# Fitting a minibinder to a PadR-like DNA-binding protein

This site asks a binder to cover two kinds of surface at once. One is a helical patch of alanine, glycine, proline and tyrosine, where backbone lies exposed beside flat rings. The other is a polar stretch of strand carrying lysine, arginine and asparagine, which are costly to strip of water unless they find partners. The target is a PadR-like DNA-binding protein from Halobacteriales, and the binder has 91 residues.

Target sequence: MNKLTSFQRDSLWIIAGLSKPNGVTIKDELEAYYDTAIQAGRLYPNLDTLVNKGLARKDKVDGRTNAYILTDHGHRALDARCKWIETYLNGIADE

Starting binder sequence: MPIPPPDDDAAIEAYAREVLAELKAPPVDPADEEAVAERNLEYGEAGMNRFERDLGEEFGPNADGRFVPKSSDDVYYLDKLFDRFRDLLNQ

Predicted complex (target, then binder):
Amino acid sequence: MNKLTSFQRDSLWIIAGLSKPNGVTIKDELEAYYDTAIQAGRLYPNLDTLVNKGLARKDKVDGRTNAYILTDHGHRALDARCKWIETYLNGIADE
Amino acid sequence: MPIPPPDDDAAIEAYAREVLAELKAPPVDPADEEAVAERNLEYGEAGMNRFERDLGEEFGPNADGRFVPKSSDDVYYLDKLFDRFRDLLNQ
């Protein structure tokens, strides 16, 4: 379970939900979700960790900025987490 | 330390090397993936914080006194600085 921090996992979800976001786009989404400022110094090394774990990959857009793209491994990891979360939804949805 | 222009790859590398030298990041066995990841998280953050501070001082204030990218050129600059610094960390 401790393969990713909660910050890394939230970043991976944002990558999955957007179409090839760059680092600033991911930062803005995290800031909106957490309702607090996120420093690029916190974000960029954690995005790099996702790439090194094979959960995301970096591509250059127009030869300039990095886009982050979910890999097949990243897709499978998030699908597994969704299924695990679903086993506990009764605690929220009942009533 | 002078902020390099984003078009000057040699200046970008020289700046990143000076930041790395100031941070004194420890060498790690590149085969030890956990040690590499831990070093890169800590020193990647320190390097990037330095970049944001220097860029903010050169190009003006933001909401937190840090550089806030406002254009695709700014994103390109941050990506280029971090990618070069991260490559140097890994040698």

At the start, the binder's helix 2 lays L41, E45, M48 and E52 along the target's helical patch, from A40 to N46. Binder helix 3 adds F82 to that patch and reaches the strands with D73, V75, Y76, D79 and D83.

All structures and binding effects described here come from computation, not experiment. Each mutant is built on, and compared with, the best design so far, called the parent. Replacements are always in the binder.

## N49H and E52H

With N49H and E52H together in helix 2, predicted binding is greatly reduced. In the parent, E52 rests on target A40 and hydrogen-bonds to the backbone of target G41, while N49 only grazes target Q39 and G41. The mutant cannot be placed reliably on the target, so its contacts are unknown and neither histidine can be singled out.

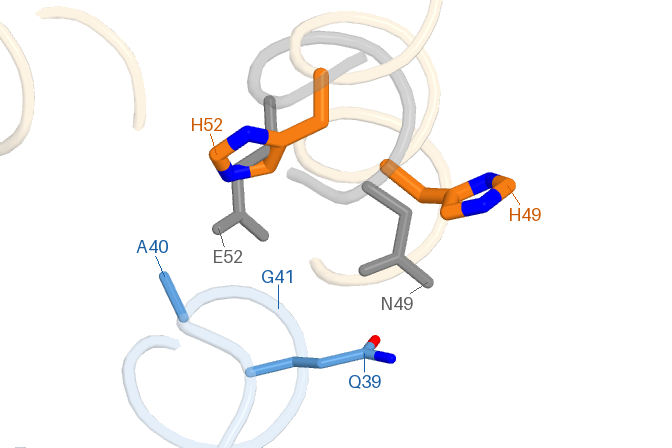
E52H and N49H, overlaid on the parent's pose near target Q39, A40 and G41, with old side chains gray, new ones orange and target residues blue. In every panel, a dashed line is a polar contact in that particular model; a bond that most other predictions lack is treated as absent in the text.

## D79F

D79F, in helix 3, ranks far worse than the parent. The aspartate hydrogen-bonds to target Y44 and to the backbone of target N66, linking the two halves of the site. Phenylalanine can make neither bond and only brushes that asparagine. Binder P69 and V75 also lose their respective contacts with target V24 and N22. Added hydrophobic bulk appears to be no substitute for the carboxylate.

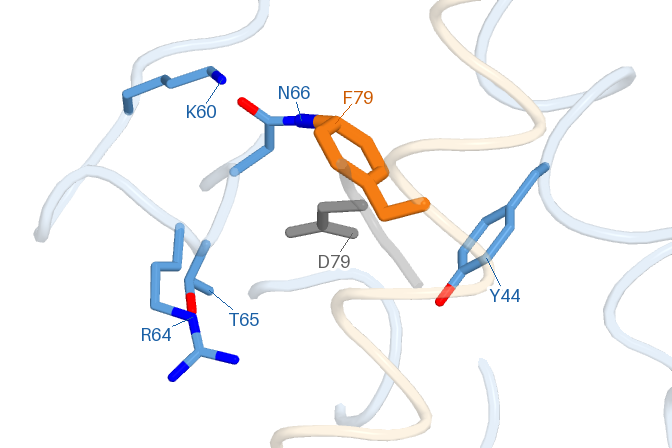
D79F beside target Y44, K60, R64, T65 and N66.

## N49Y and S72Q

The mutant carrying N49Y in helix 2 and S72Q in helix 3 is expected to be a weaker binder. Tyrosine lies more fully against target Q39 and G41 than asparagine does, while position 72 stays marginal. However, binder M48 loses target Y44, and binder E52 loses target A40. The ring may gain its contact at its neighbours' expense, though the two replacements are not separated.

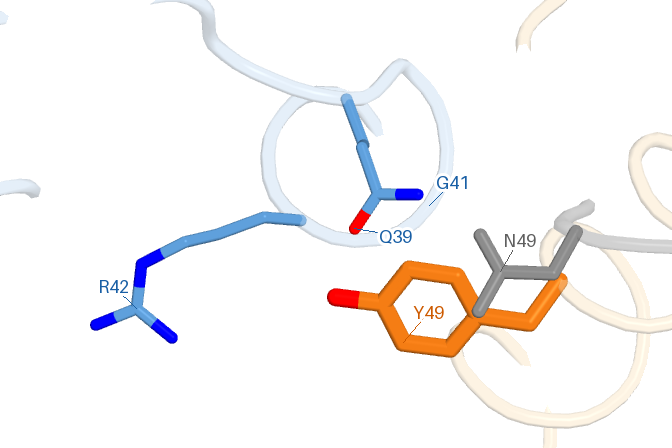
N49Y beside target Q39, G41 and R42.

## L81I

L81I, in helix 3, improves predicted binding. Neither leucine nor isoleucine holds a steady contact with the target, so the effect is presumably indirect, perhaps through a β-branched side chain adjusting how the helix sits. Binder L78 now meets target Y44, and binder E45 forms a salt bridge with target R42.

Against that, binder E52 gives up its bond to target G41, binder R66 leaves target Q39, and binder R86 approaches the like charge of target K58. This mutant becomes the parent.

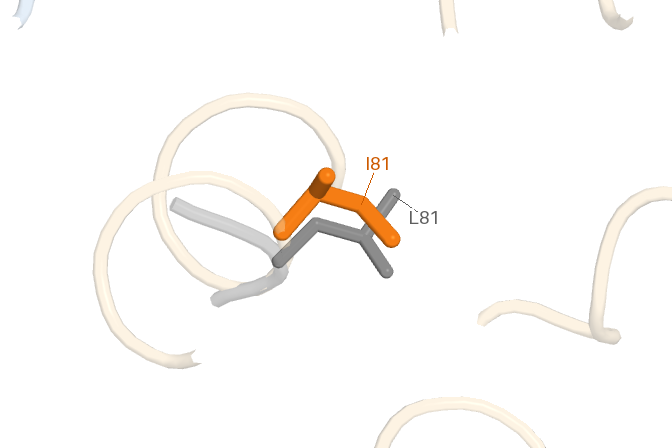
L81I, with no target residue close enough to be drawn.

## N49D and P69G

Combining N49D with P69G is predicted to be deleterious. Aspartate at 49 stays at the fringe, near target G41. In the loop, P69 sits against target V24, and glycine loses that contact while probably making the backbone more flexible. A new salt bridge between binder K70 and target D28 apparently does not make up for the pair.

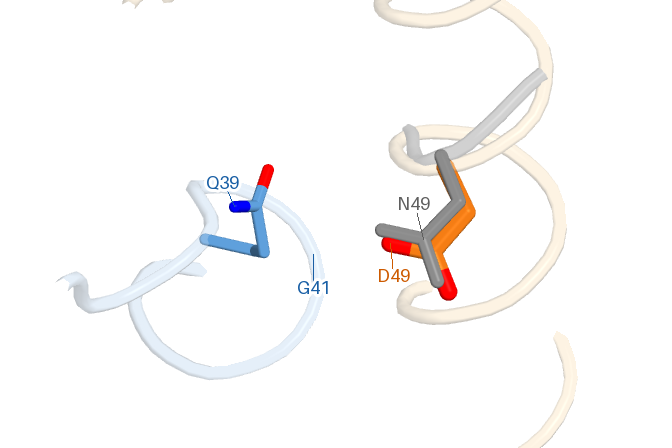
N49D near target Q39 and G41.

## E52Y

E52Y is expected to reduce affinity sharply. In the current parent, this helix 2 glutamate touches target A40 and hydrogen-bonds to its backbone. Tyrosine keeps the touch but not the bond, and the salt bridge from binder E45 to target R42 also goes. Although binder N49 gains a bond to the backbone of target G41, a carboxylate at 52 seems to suit this exposed main chain better than a ring.

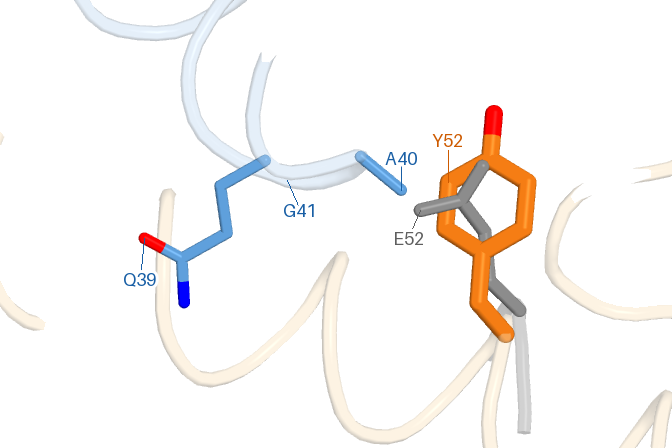
E52Y beside target Q39, A40 and G41.

## N40W and N49T

The helix 2 pair N40W and N49T ranks far worse. Binder N40 scarcely reaches target P45, whereas tryptophan lies against target P45 and D48 and hydrogen-bonds to the latter. Threonine at 49 remains peripheral. Meanwhile, binder L41, M48 and F82 lose their contacts with target N46, G41 and P45, respectively. One reading is that the indole props the established surface away, but the threonine may contribute too.

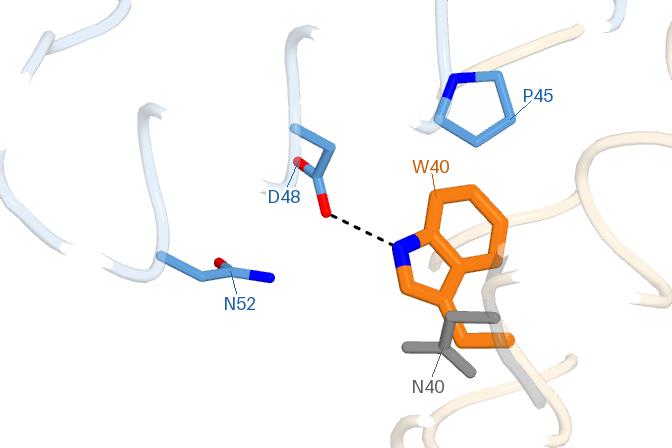
N40W with target P45, D48 and N52.

## R66S and L78A

Predicted binding falls steeply with R66S in the loop and L78A in helix 3. Serine loses the arginine's faint contact with target A37. Alanine still touches target Y44, though it has less nonpolar surface to offer than leucine, and binder E45 loses its salt bridge to target R42. Thinner cover of the tyrosine is a plausible cause that this pair cannot isolate.

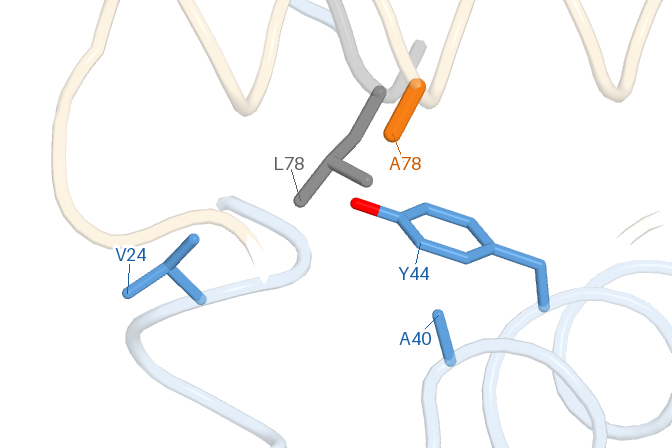
L78A with target V24, A40 and Y44.

## G44M

G44M, in helix 2, is predicted to be strongly deleterious. Glycine just skims target P45, while methionine makes fuller contact with both that proline and target D48. The salt bridge from binder E45 to target R42 is lost. The absence of a side chain may be what lets the helices approach closely, in which case methionine acts as a wedge.

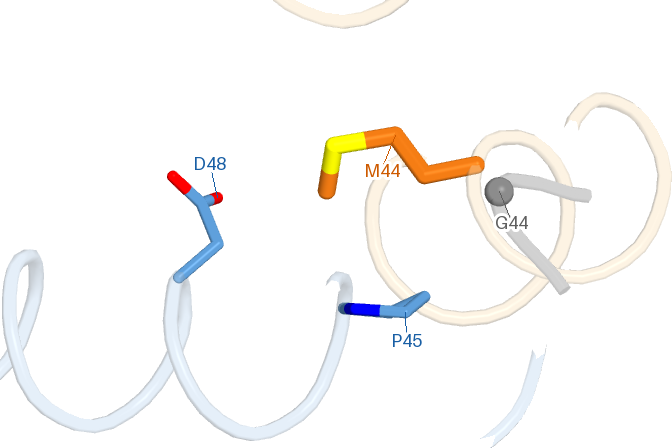
G44M beside target P45 and D48.

## R66A and F82M

With R66A and F82M, the design is expected to be a much weaker binder. Alanine in the loop is as marginal as the arginine, and methionine in helix 3 reaches the same target residues as phenylalanine: Y44, P45 and D48. Binder E45 shifts from target G41 and R42 toward P45 and N46. The contacts alone do not explain so large a loss, although a rigid ring may fit this patch better than a flexible chain.

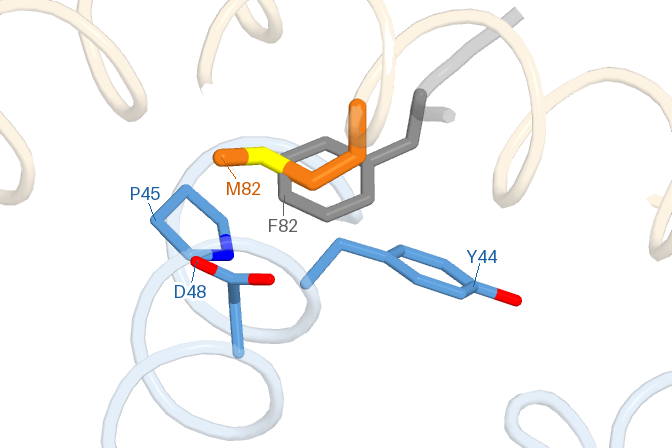
F82M against target Y44, P45 and D48.

## E52G

E52G reduces predicted binding. Glycine gives up both the contact with target A40 and the hydrogen bond to its backbone, and it is also a poor helix former. Binder R66 regains target Q39. The penalty is smaller than for E52Y, which suggests that losing the carboxylate has a cost and that bulk in its place adds to it.

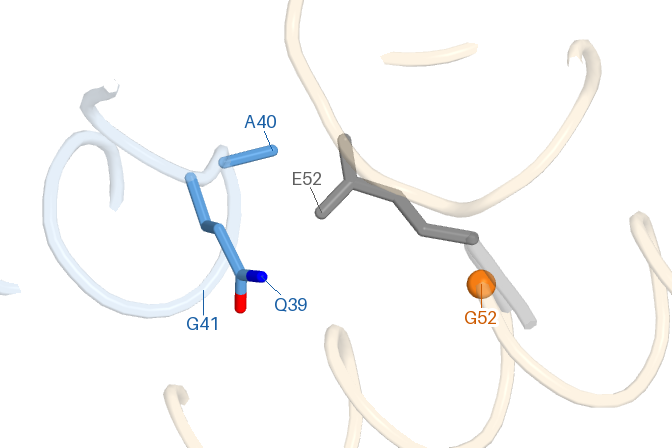
E52G near target Q39, A40 and G41.

## D79A

The D79A mutant ranks far below the parent. Alanine forfeits the hydrogen bonds to target Y44 and the target N66 backbone. Its helix 3 neighbours loosen too: V75 leaves target N22 and T65, and D83 loses its bond to target N66. Since large and small nonpolar replacements both fare badly, the aspartate's polar bonds are probably what holds this stretch in register.

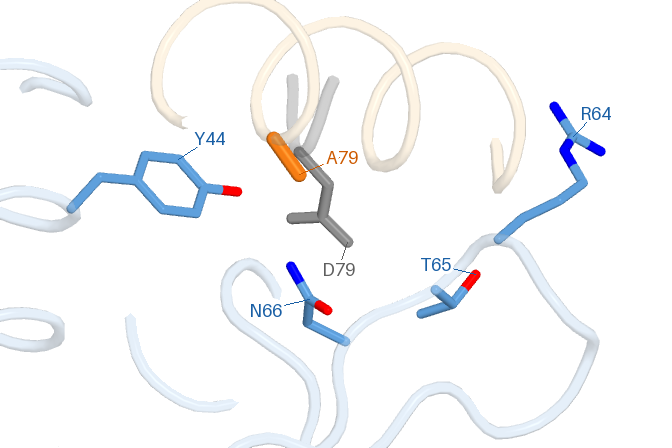
D79A with target Y44, R64, T65 and N66.

## R66F and F82K

Together, R66F and F82K are expected to reduce affinity severely. No dependable bound arrangement emerges, so only the parent's contacts can guide us. There R66 hardly reaches the target, while F82 covers target Y44, P45 and D48. Lysine might in principle pair with that aspartate, but burying its charge against the two rings is likely to be costly. A contribution from R66F cannot be excluded.

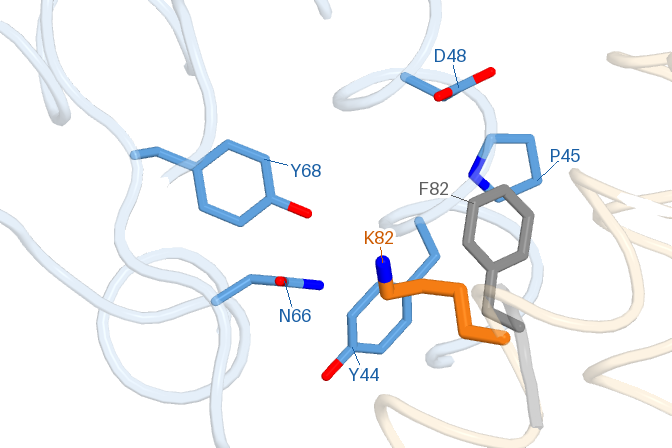
F82K, overlaid on the parent's pose, with target Y44, P45, D48, N66 and Y68.

## N40R

N40R ranks worse than the parent. The longer side chain makes only glancing contact with target P45 and N52 and finds no salt bridge. Binder M48 loses target G41, as it does in the mutant containing N40W, which hints that large residues at 40 disturb the seating of helix 2.

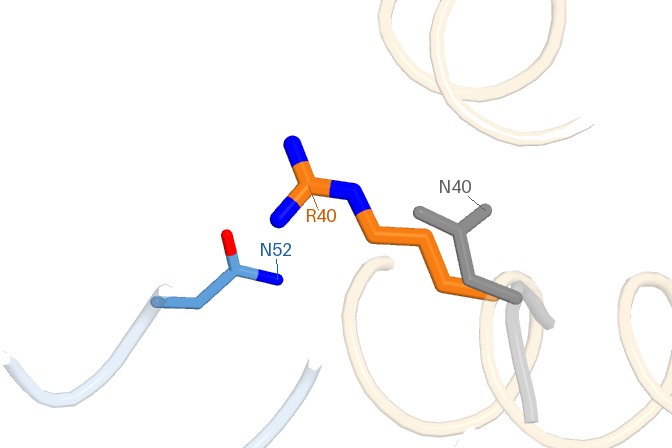
N40R near target N52.

## E45Y and M48Q

Making E45Y and M48Q at once is predicted to be highly deleterious. In the parent, E45 lies over target G41 and pairs with target R42, while M48 covers target A40 and G41. The mutant has no trustworthy placement on the target. Removing a charge and making a nonpolar contact polar could each harm the middle of helix 2's binding face.

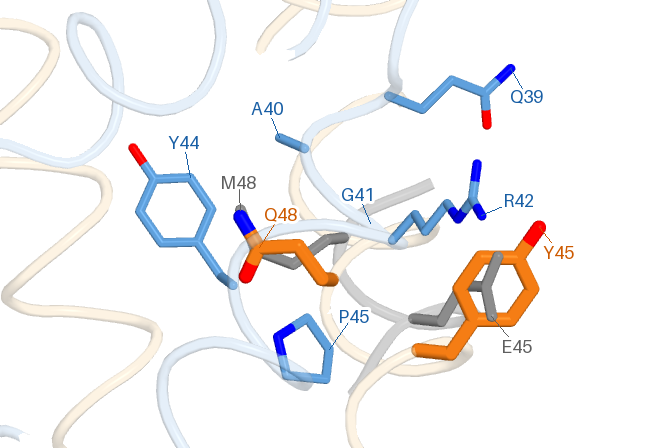
E45Y and M48Q with target Q39, A40, G41, R42, Y44 and P45.

## N49H and R66H

Predicted binding is reduced by N49H with R66H. Both histidines make fuller contact than the residues they replace, H49 with target Q39 and G41, and H66 with target Q39. Binder E52 recovers its bond to the target G41 backbone, but binder E45 loses target R42. The added contacts may simply be worth less than the arrangement they displace.

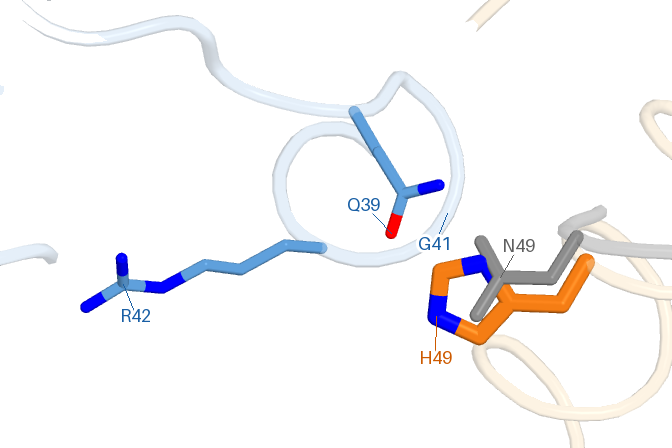
N49H beside target Q39, G41 and R42.

## G56I and P69A

G56I with P69A is expected to enhance affinity. Position 56, in helix 2, has no steady target contact before or after, and alanine at 69 keeps the loop against target V24, as proline does and glycine does not. The contacts therefore do not explain the gain. Replacing a helical glycine may steady the binder, but neither replacement is tested alone. Both are kept.

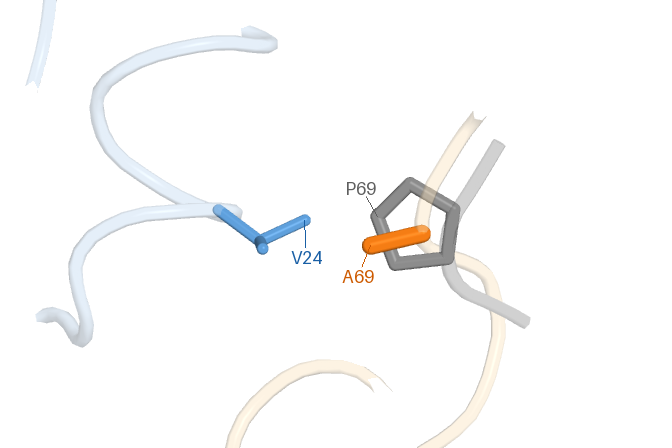
P69A beside target V24.

## The resulting design

The best design carries G56I, P69A and L81I. It ranks far better than the start, and its interface is predicted with confidence.

Final binder sequence: MPIPPPDDDAAIEAYAREVLAELKAPPVDPADEEAVAERNLEYGEAGMNRFERDLIEEFGPNADGRFVAKSSDDVYYLDKIFDRFRDLLNQ

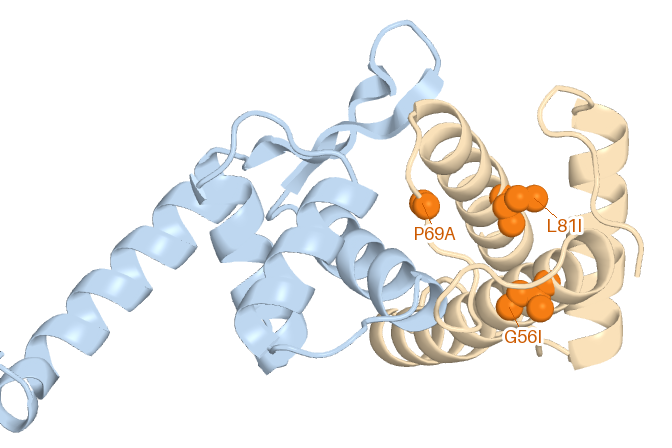
The final complex, with the target pale blue, the binder pale orange and the side chains that differ from the start as orange spheres.

## What this target wants

On the target's helical patch, the predictions favor a close, largely nonpolar fit. Binder L41 meets target P45 and N46, binder M48 covers target A40 and G41, and binder L78 and F82 share target Y44, with an aromatic ring apparently preferred at 82. Glycine is favored at binder position 44 and glutamate at 52, although E52 is not among the final model's steady contacts. Binder E45 stays on target G41, but its salt bridge is absent from that model and so seems dispensable.

On the polar side, the favored design offers aspartates. D79, which bonds to the target N66 backbone, has the strongest support. Binder D73 pairs with target R64 and binder D83 with target K58 and K60, while V75 and Y76 add packing and R86 pairs with target D48. These last five binder positions persist but are never varied.

The predictions argue against nonpolar residues at binder position 79 and added bulk at 40, 44 or 52, even when it creates contacts. Every mutant altered at 49 or 66 also ranks worse, though always with a second replacement. What they favor is keeping the contact face largely intact, including the loop's touch on target V24, and exploring positions off that face, such as 56 and 81.